Mutations in a minibinder designed against a Psychrobacter transglycosylase SLT domain-containing protein

Target sequence (possibly a single domain of the protein): MRYSQSAGIDPAWAYGIMRQESRFVSSARSNVGASGLMQVMPDTAKYIARNLGETYSASRANSGDTNIRYGTWYMGDILSKLNYQPVLATAGYNAGPNNAKRWQPTYGAIAADQYVESIAFPETRNYVKHVMENATIYSSLLGRSQPISQRMGTIPAAF

Starting binder, 63 residues: QYLSPEQYKELYSNFKQIDRQMEKKLKEENGDDDDDDDDDNKFDPKLFLKANKEFSDLIDLLN

The two are predicted to dock like this:
């Protein structure tokens, strides 16, 4: 069964996450159980499988085909929950969508680089910077250069 | 199921090679004047465009 509703995943962003998560090593595993090119955690894979109407299987979730399918589905899911804002979604992919929301401003929009510098977790802060840099360089190689600040944009206030 | 195992291996290998090329480009932008004459690290726009097309098609197919 296929759930076909894509959130319009930007290939540069997917590349940026994949480079950051695994450096394109398809057999990558972290010591806490994240696996594959997109480093999907078992609990996240179970969540994804449930939403897709699929039976969870650790061996399938670790396969290259399913790992990319699950990871890109989750990118779209996170985007839809975080205003389709790539910096929010990137923080959400690493630290969970609730943490990304917790760090949003409460009075008005701020520049995304201000949001990134105020992320409480140093790991997540660096993760977002690296993913945005990876995506910006990828786009530059396609002849679609733009400043990283324009890719990152602004962060809306939390509702 | 969406790509053959051989197609996945090629995609991953292409991105690993692109990663080495991106590392070199980042060092050049930071003014690192590394005297590496190895041709394996030269940027290959044909490889990059092929990998990008395959990856974009895969994302569209999967979603």
């Amino acid at each position: 069964m296929r759930y076909s509703q894509s959130a319009g995943i930007d290939p540069a962003w997917a590349y940026g996450i994949m480079r950051q998560e695994s450096r394109f090593v398809s057999s990558a595993r972290s010591n806490v159980g994240a696996s594959g090119l997109m480093q999907v955690m078992p609990d996240t894979a179970k969540y994804i499988a449930r939403n897709l109407g699929e039976t969870y299987s650790a061996s399938r979730a670790n396969s290259g085909d399913t790992n990319i399918r699950y990871g890109t589905w989750y990118m779209g899911d996170i985007l839809s929950k975080l205003n389709y804002q790539p910096v929010l979604a990137t923080a959400g992919y690493n630290a969970g969508p609730n943490n990304a929301k917790r760090w949003q401003p409460t009075y008005g929009a701020i520049a995304a680089d201000q949001y990134v510098e105020s992320i409480a977790f140093p790991e997540t802060r660096n993760y977002v910077k690296h993913v945005m840099e990876n995506a910006t360089i990828y786009s530059s190689l396609l002849g679609r250069s733009q400043p990283i600040s324009q890719r990152m944009g602004t962060i809306p206030a939390a509702f | 199921q969406y790509l053959s195992p051989e197609q996945y291996k090629e995609l991953y290998s292409n991105f690993k090679q692109i990663d080495r090329q991106m590392e070199k480009k980042l060092k050049e932008e930071n003014g690192d004047d590394d005297d590496d004459d190895d041709d394996d690290n030269k940027f290959d726009p044909k490889l990059f465009l092929k990998a990008n097309k395959e990856f974009s098609d895969l994302i569209d197919l999967l979603n």

The site is largely helical. It includes the target's nonpolar P11, A14, Y15, M18, L37 and I68, a second nonpolar group in I137, Y138, L141 and L142, and the charged R19, R23, D65 and R69. The binder meets it with two helices and adjoining loops. All structures and effects on binding described here are computed, and none has been measured. Each round mutates the reference, meaning the best design so far, and is judged against it.

Round 1 applies Y2Q+Y12F to the starting binder. Y2, in the N-terminal loop, rests on the target's R69, and Y12, in helix 1, lies against the target's S26 and L37. The result is a predicted gain, and the variant becomes the reference. Q2 only grazes the target's D65 and T66, while F12 keeps L37 and reaches the target's M18 and I68. A ring without its hydroxyl may settle more easily among these nonpolar side chains, although the effects of the two mutations cannot be separated.

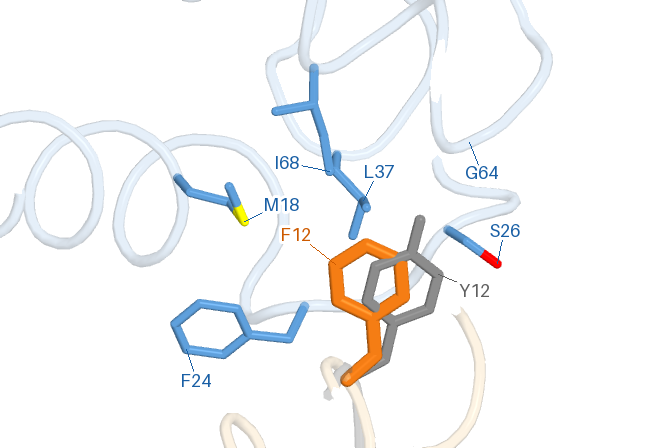
Y12F near the target's M18, S26, L37 and I68, with the old side chain in gray, the new one in orange and target residues in blue. Each close-up shows one of several predicted models, with close polar atoms joined by dashes; a bond that most other predictions lack is treated as absent in the text.

Round 2 tests F12L+K25E+N52Q+L62A. In helix 1, F12 contacts the target's M18, L37 and I68, and K25 its L141. In helix 2, N52 hydrogen-bonds to the target's Y138 and packs against Y138 and L142, while L62 covers its I68 and R69. The set is predicted to be highly deleterious, and no reliable bound arrangement emerges. Reduced nonpolar bulk at positions 12 and 62 is one possible cause, alongside the charge reversal at 25 and the longer amide at 52.

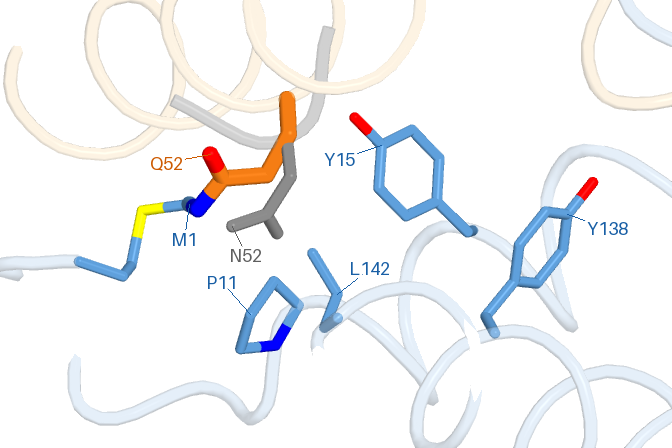
N52Q with the target's P11, Y15, Y138 and L142.

Round 3 introduces F55M+I59V in helix 2, where F55 sits against the target's P11, A14, Y15 and M18, and I59 against its I9 and P11. A large loss is predicted, with the binder's placement left uncertain. Both replacements are still hydrophobic, which suggests that this surface needs shape as well: methionine lacks the flat, rigid ring, and valine is a carbon short of isoleucine.

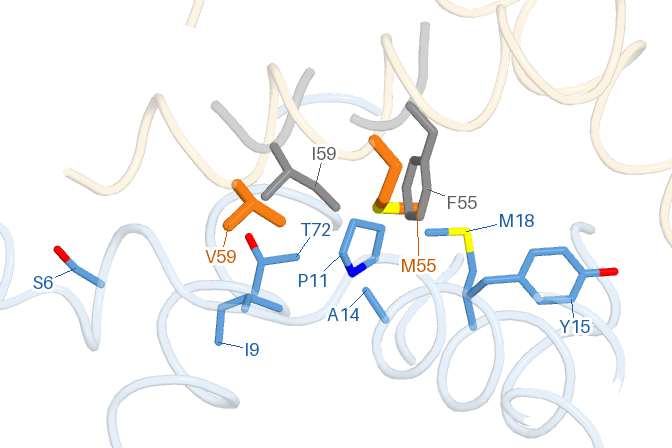
F55M+I59V among the target's I9, P11, A14, Y15 and M18.

In round 4, F15W+D19Y changes two helix 1 residues. F15 touches the target's Y15 and F24, and D19 forms salt bridges with its R19 and R23 while also contacting F24. The pair is computed to be strongly unfavorable and gives no dependable model of the complex. Tyrosine cannot replace the carboxylate's charge pairing, and two larger rings a turn apart may crowd the interface.

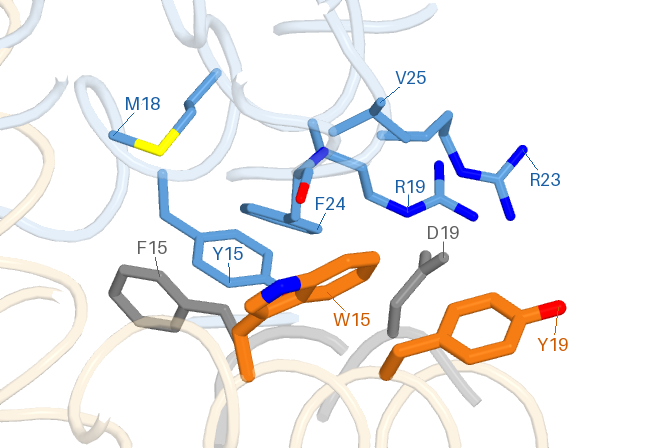
F15W+D19Y overlaid on the earlier design's pose, near the target's Y15, R19, R23 and F24.

Round 5 combines F15R+N52W, replacing the ring that meets the target's Y15 and F24 and the amide that bonds to its Y138. This is predicted to be very harmful, and the binder finds no well-defined position. Either a charge in place of a packing ring or a bulky indole beside the target's Y138 and L142 could be responsible.

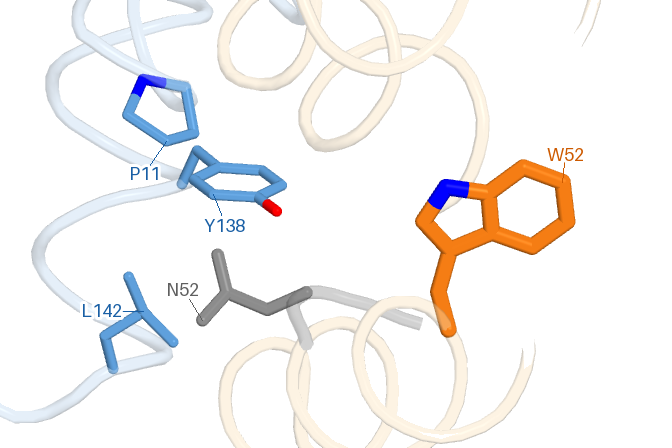
N52W superimposed on the earlier design's pose, beside the target's P11, Y138 and L142.

Round 6 makes E23D+L49Q. E23, in helix 1, pairs with the target's R19 and R23, and L49, in helix 2, just brushes its L142. The outcome is a predicted loss. D23 keeps both salt bridges, and Q49 hydrogen-bonds to the backbone of the target's L142. Elsewhere, the binder's I18 and K25 pick up the target's Y138 and I137, respectively, while its K16 leaves the target's F24. These contacts do not explain the decline.

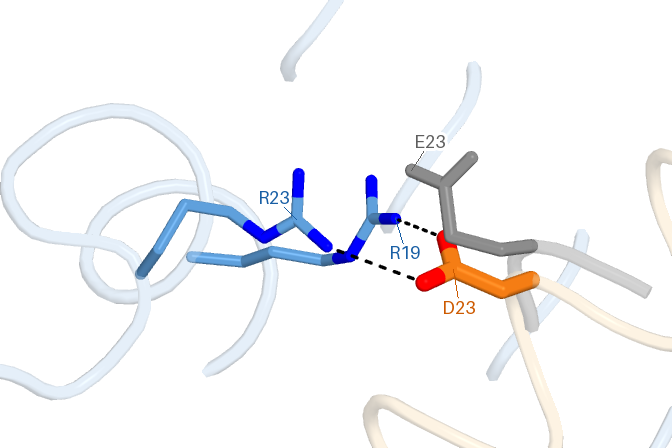
E23D facing the target's R19 and R23.

Round 7 tests Y8S+F15L+F48I+N52Q. In the reference, Y8 of helix 1 lies on the target's S26, L37 and G64, and F15 on its Y15 and F24. F48 of helix 2 spans the target's Y138, L141 and L142, with N52 also on Y138 and L142. The combination is predicted to be severely damaging and yields no trustworthy pose. Losing three aromatic rings at once probably removes much of the packing surface, but no single mutation can be blamed.

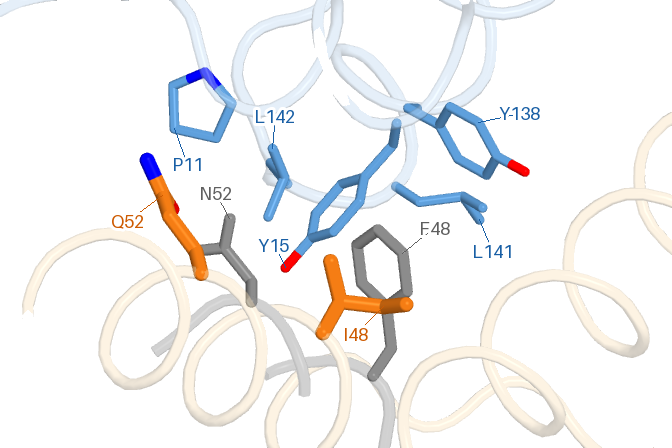
F48I+N52Q with the target's Y138, L141 and L142.

Round 8 pairs Y8S with F48W, again altering the ring on the target's S26, L37 and G64 and the ring on its Y138, L141 and L142. Here too the predicted loss is large and the binding mode unresolved. Serine may leave a gap at position 8, or tryptophan may be too large at 48. Because Y8S is present in both this round and the previous one, neither shows what position 48 accepts on its own.

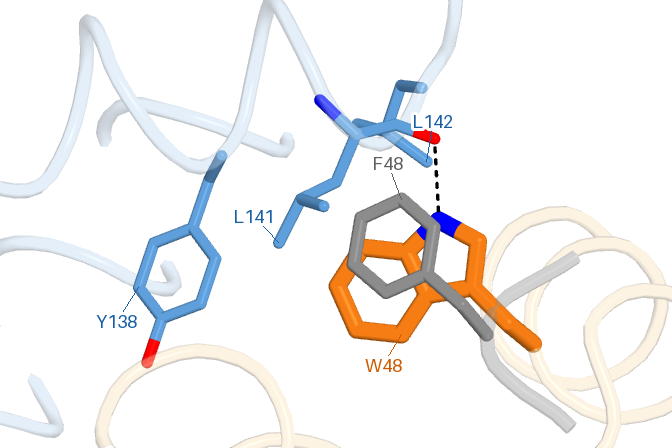
F48W next to the target's Y138, L141 and L142.

Round 9 applies E23D+N52A, to the acid that pairs with the target's R19 and R23 and the amide that contacts its Y138 and L142. The change is predicted to be beneficial, and both mutations enter the reference. D23 retains the salt bridges, and A52 still packs against both target residues, with a backbone hydrogen bond to Y138. The binder's S56 and I59 gain the target's P11 and A14, respectively, while its M22 loses the target's Y15. A small, helix-favoring alanine may let helix 2 sit closer. E23D also appears in the predicted loss of round 6, so the difference between the two variants lies at positions 49 and 52.

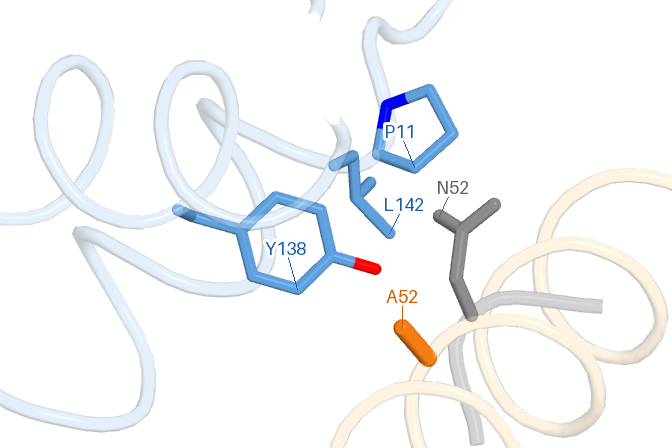
N52A beside the target's P11, Y138 and L142.

Round 10 introduces K16M+D23T+K46E+A52T. K16, in helix 1, lies along the target's F24 and V25, D23 pairs with its R19 and R23, and A52 meets its Y138 and L142. K46, in helix 2, has no persistent partner. The set is computed to be highly unfavorable, and the complex cannot be modelled with confidence. Plausible causes include the missing negative charge at 23 and the branched threonine at 52, which is bulkier than alanine and less suited to a helix.

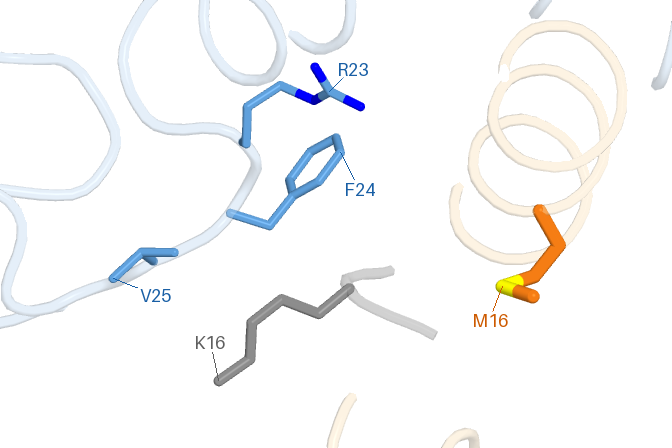
K16M laid onto the earlier design's pose, with the target's R23, F24 and V25.

Round 11 makes K9R+F12Y+N41E+L49R. Neither K9 in helix 1 nor N41 in the connecting loop holds a lasting contact. F12 rests on the target's M18, L37 and I68, and L49 lightly touches its L141 and L142. The combination is predicted to be advantageous and is carried forward as the reference. R9 forms a salt bridge with the target's D65, Y12 stays on its L37 and I68, R49 packs against its L142, and E41 remains free. The pose also shifts: the binder's Y8 gains the target's R69 and its F15 gains M18 and R19, while F15 leaves the target's F24 and K16 leaves F24 and V25.

The new charge pair and the reseated F15 may account for the improvement, though no mutation is isolated. Position 12 is tyrosine again, so the predicted gain in round 1 does not establish a general preference for phenylalanine there.

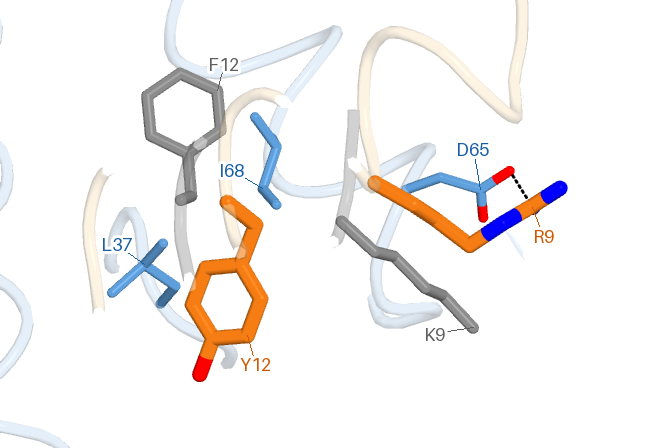
K9R+F12Y with the target's L37, D65 and I68, the old binder being laid onto the new pose.

Round 12 tests F55Y+N63L. F55 packs against the target's P11, A14, Y15 and M18. The C-terminal N63 touches the target's G8 and I9 and hydrogen-bonds to the I9 backbone. A large predicted loss follows, without a credible docked structure. The added hydroxyl may fit poorly in the nonpolar surroundings of position 55, and a leucine side chain at 63 cannot form hydrogen bonds.

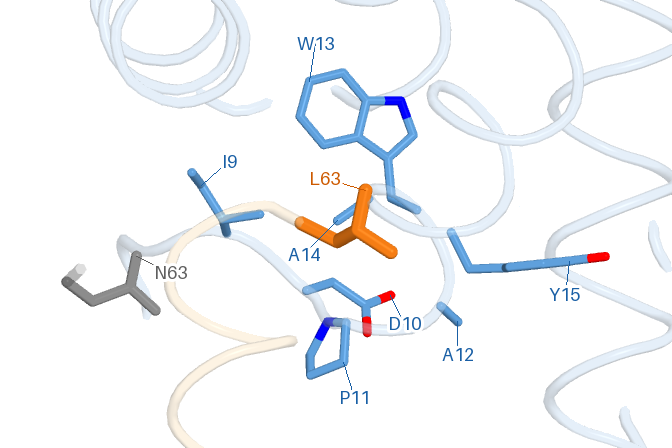
N63L placed on the earlier design's pose, near the target's I9, D10 and P11.

Round 13 applies K25A+K27R in helix 1. K25 lies against the target's L141, whereas K27 makes no regular contact. The pair is predicted to be very harmful. A25 only skims the target's I137, and R27 finds no partner. The binder's M22 gains the target's R19, but its Y8 and F15 lose the target's D65 and S22, respectively. The hydrocarbon stem of K25 may help seat the helix against the target's L141, although these modest changes only partly explain so large an effect.

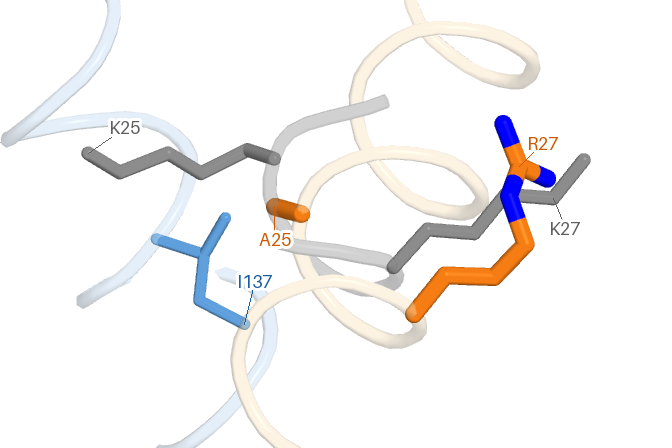
K25A+K27R and the target's I137, with the old binder superimposed on the new pose.

Round 14 combines Y8H+Y12E+I18Q+F43Y. Y8 now contacts the target's D65, I68 and R69, Y12 its L37 and I68, and I18 its Y15 and Y138. F43, in the loop, rests on the target's L141. The set is predicted to be strongly deleterious, leaving the binder's position in doubt. Every replacement is more polar than the residue it displaces, so the cost of burying polar groups, particularly a carboxylate beside the target's L37 and I68, is a likely contributor.

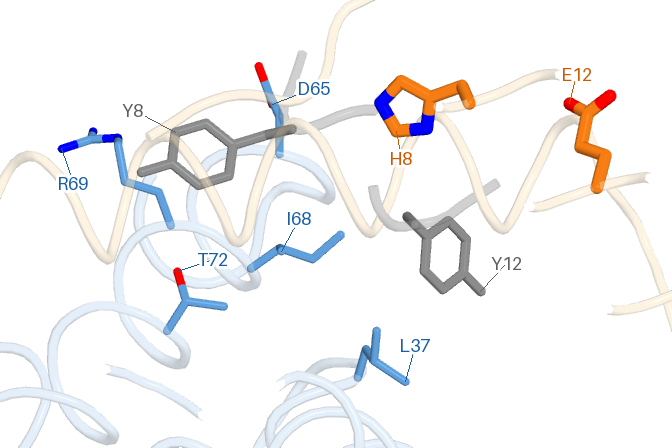
Y8H+Y12E overlaid on the earlier design's pose, with the target's L37, D65, I68 and R69.

In round 15, the mutations are F15V+L62R. F15 now nestles among the target's Y15, M18, R19, S22 and L37, and L62 touches its T72. The pair is computed to be very unfavorable, with no convincing bound pose. Valine probably cannot fill the space of the ring, and arginine at 62 may be repelled by the target's nearby R69.

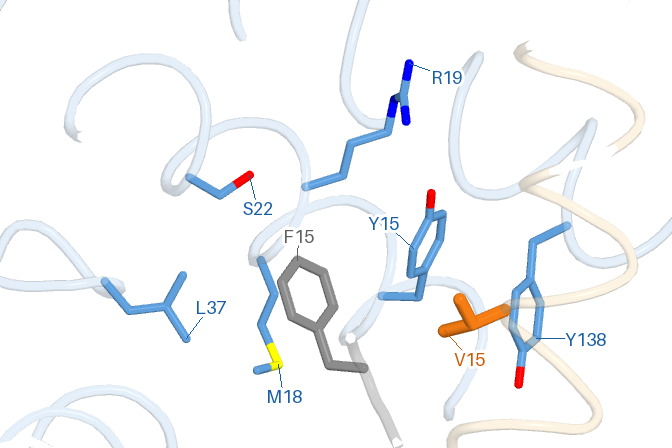
F15V laid onto the earlier design's pose, among the target's Y15, M18, R19, S22 and L37.

Round 16 makes F15Q+I18V, changing the same ring together with the isoleucine that packs against the target's Y15 and Y138. This is predicted to be highly damaging, and no reliable complex is obtained. Both mutations reduce nonpolar surface near the target's Y15. Tryptophan, arginine, leucine, valine and glutamine at binder position 15 all accompany large predicted losses, which points to a close fit for phenylalanine, though each is tested with other mutations.

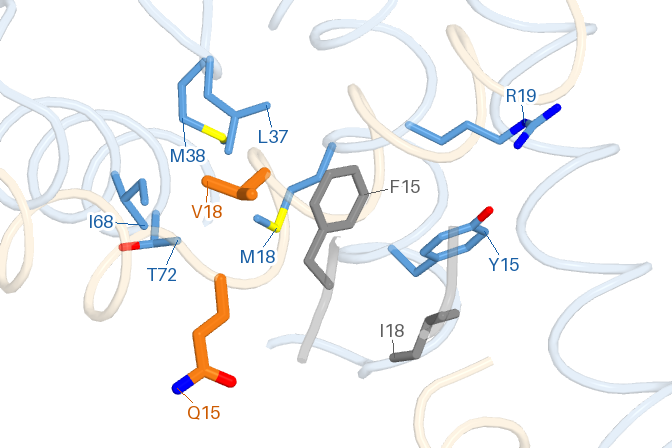
F15Q+I18V superimposed on the earlier design's pose, near the target's Y15, M18, R19 and L37.

Round 17 introduces P5K+A52V. P5, in helix 1, makes only glancing contact with the target's D65, and A52 packs against its Y138 and L142. The predicted loss is large, and the binder's placement is again uncertain. As with threonine, a branched side chain may be too bulky at 52, but replacing the proline could also disturb the start of helix 1.

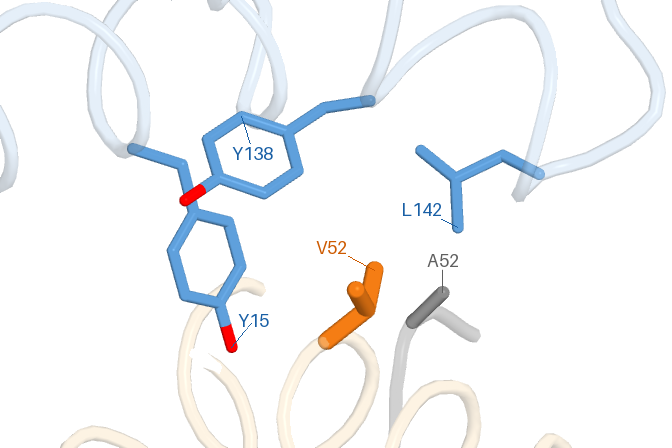
A52V beside the target's Y15, Y138 and L142.

The best design overall is the round 11 variant. It differs from the start by Y2Q+K9R+E23D+N41E+L49R+N52A, a combination that gives a large predicted gain and a confidently modelled interface.

Final binder: QQLSPEQYRELYSNFKQIDRQMDKKLKEENGDDDDDDDDDEKFDPKLFRKAAKEFSDLIDLLN

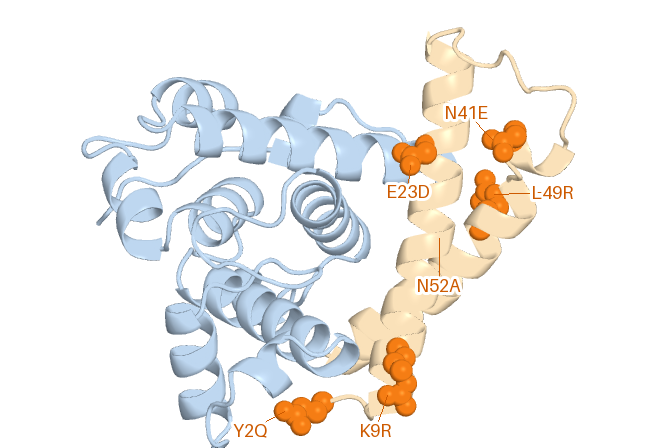
The whole final complex, with the target in pale blue, the binder in pale orange and the side chains that differ from the start as orange spheres.

The predictions favor a binder that covers this target's nonpolar surface with closely fitted side chains. Binder F15 and F55 both meet the target's Y15 and M18, supported by I18 and M22 on Y15 and by I59 on the target's I9, P11 and A14. Binder F48, F43 and the stems of K25 and R49 cover the target's Y138, L141 and L142, where position 52 does best as a small alanine. Toward the target's L37 and I68, the favored designs have tyrosine at binder position 8 and either tyrosine or phenylalanine at 12, with leucine at 62 nearby. Polar contacts complete the favored interface: acids at binder positions 19 and 23 for the target's R19 and R23, arginine at 9 for its D65, and asparagine at 63 for its I9 backbone.

The predictions disfavor variants that shrink or enlarge the phenylalanines, make the packing residues more polar, remove either acid, shorten K25, or put glutamine, threonine, valine or tryptophan at 52. Since every round changes several residues together, these preferences are inferences from combinations of mutations.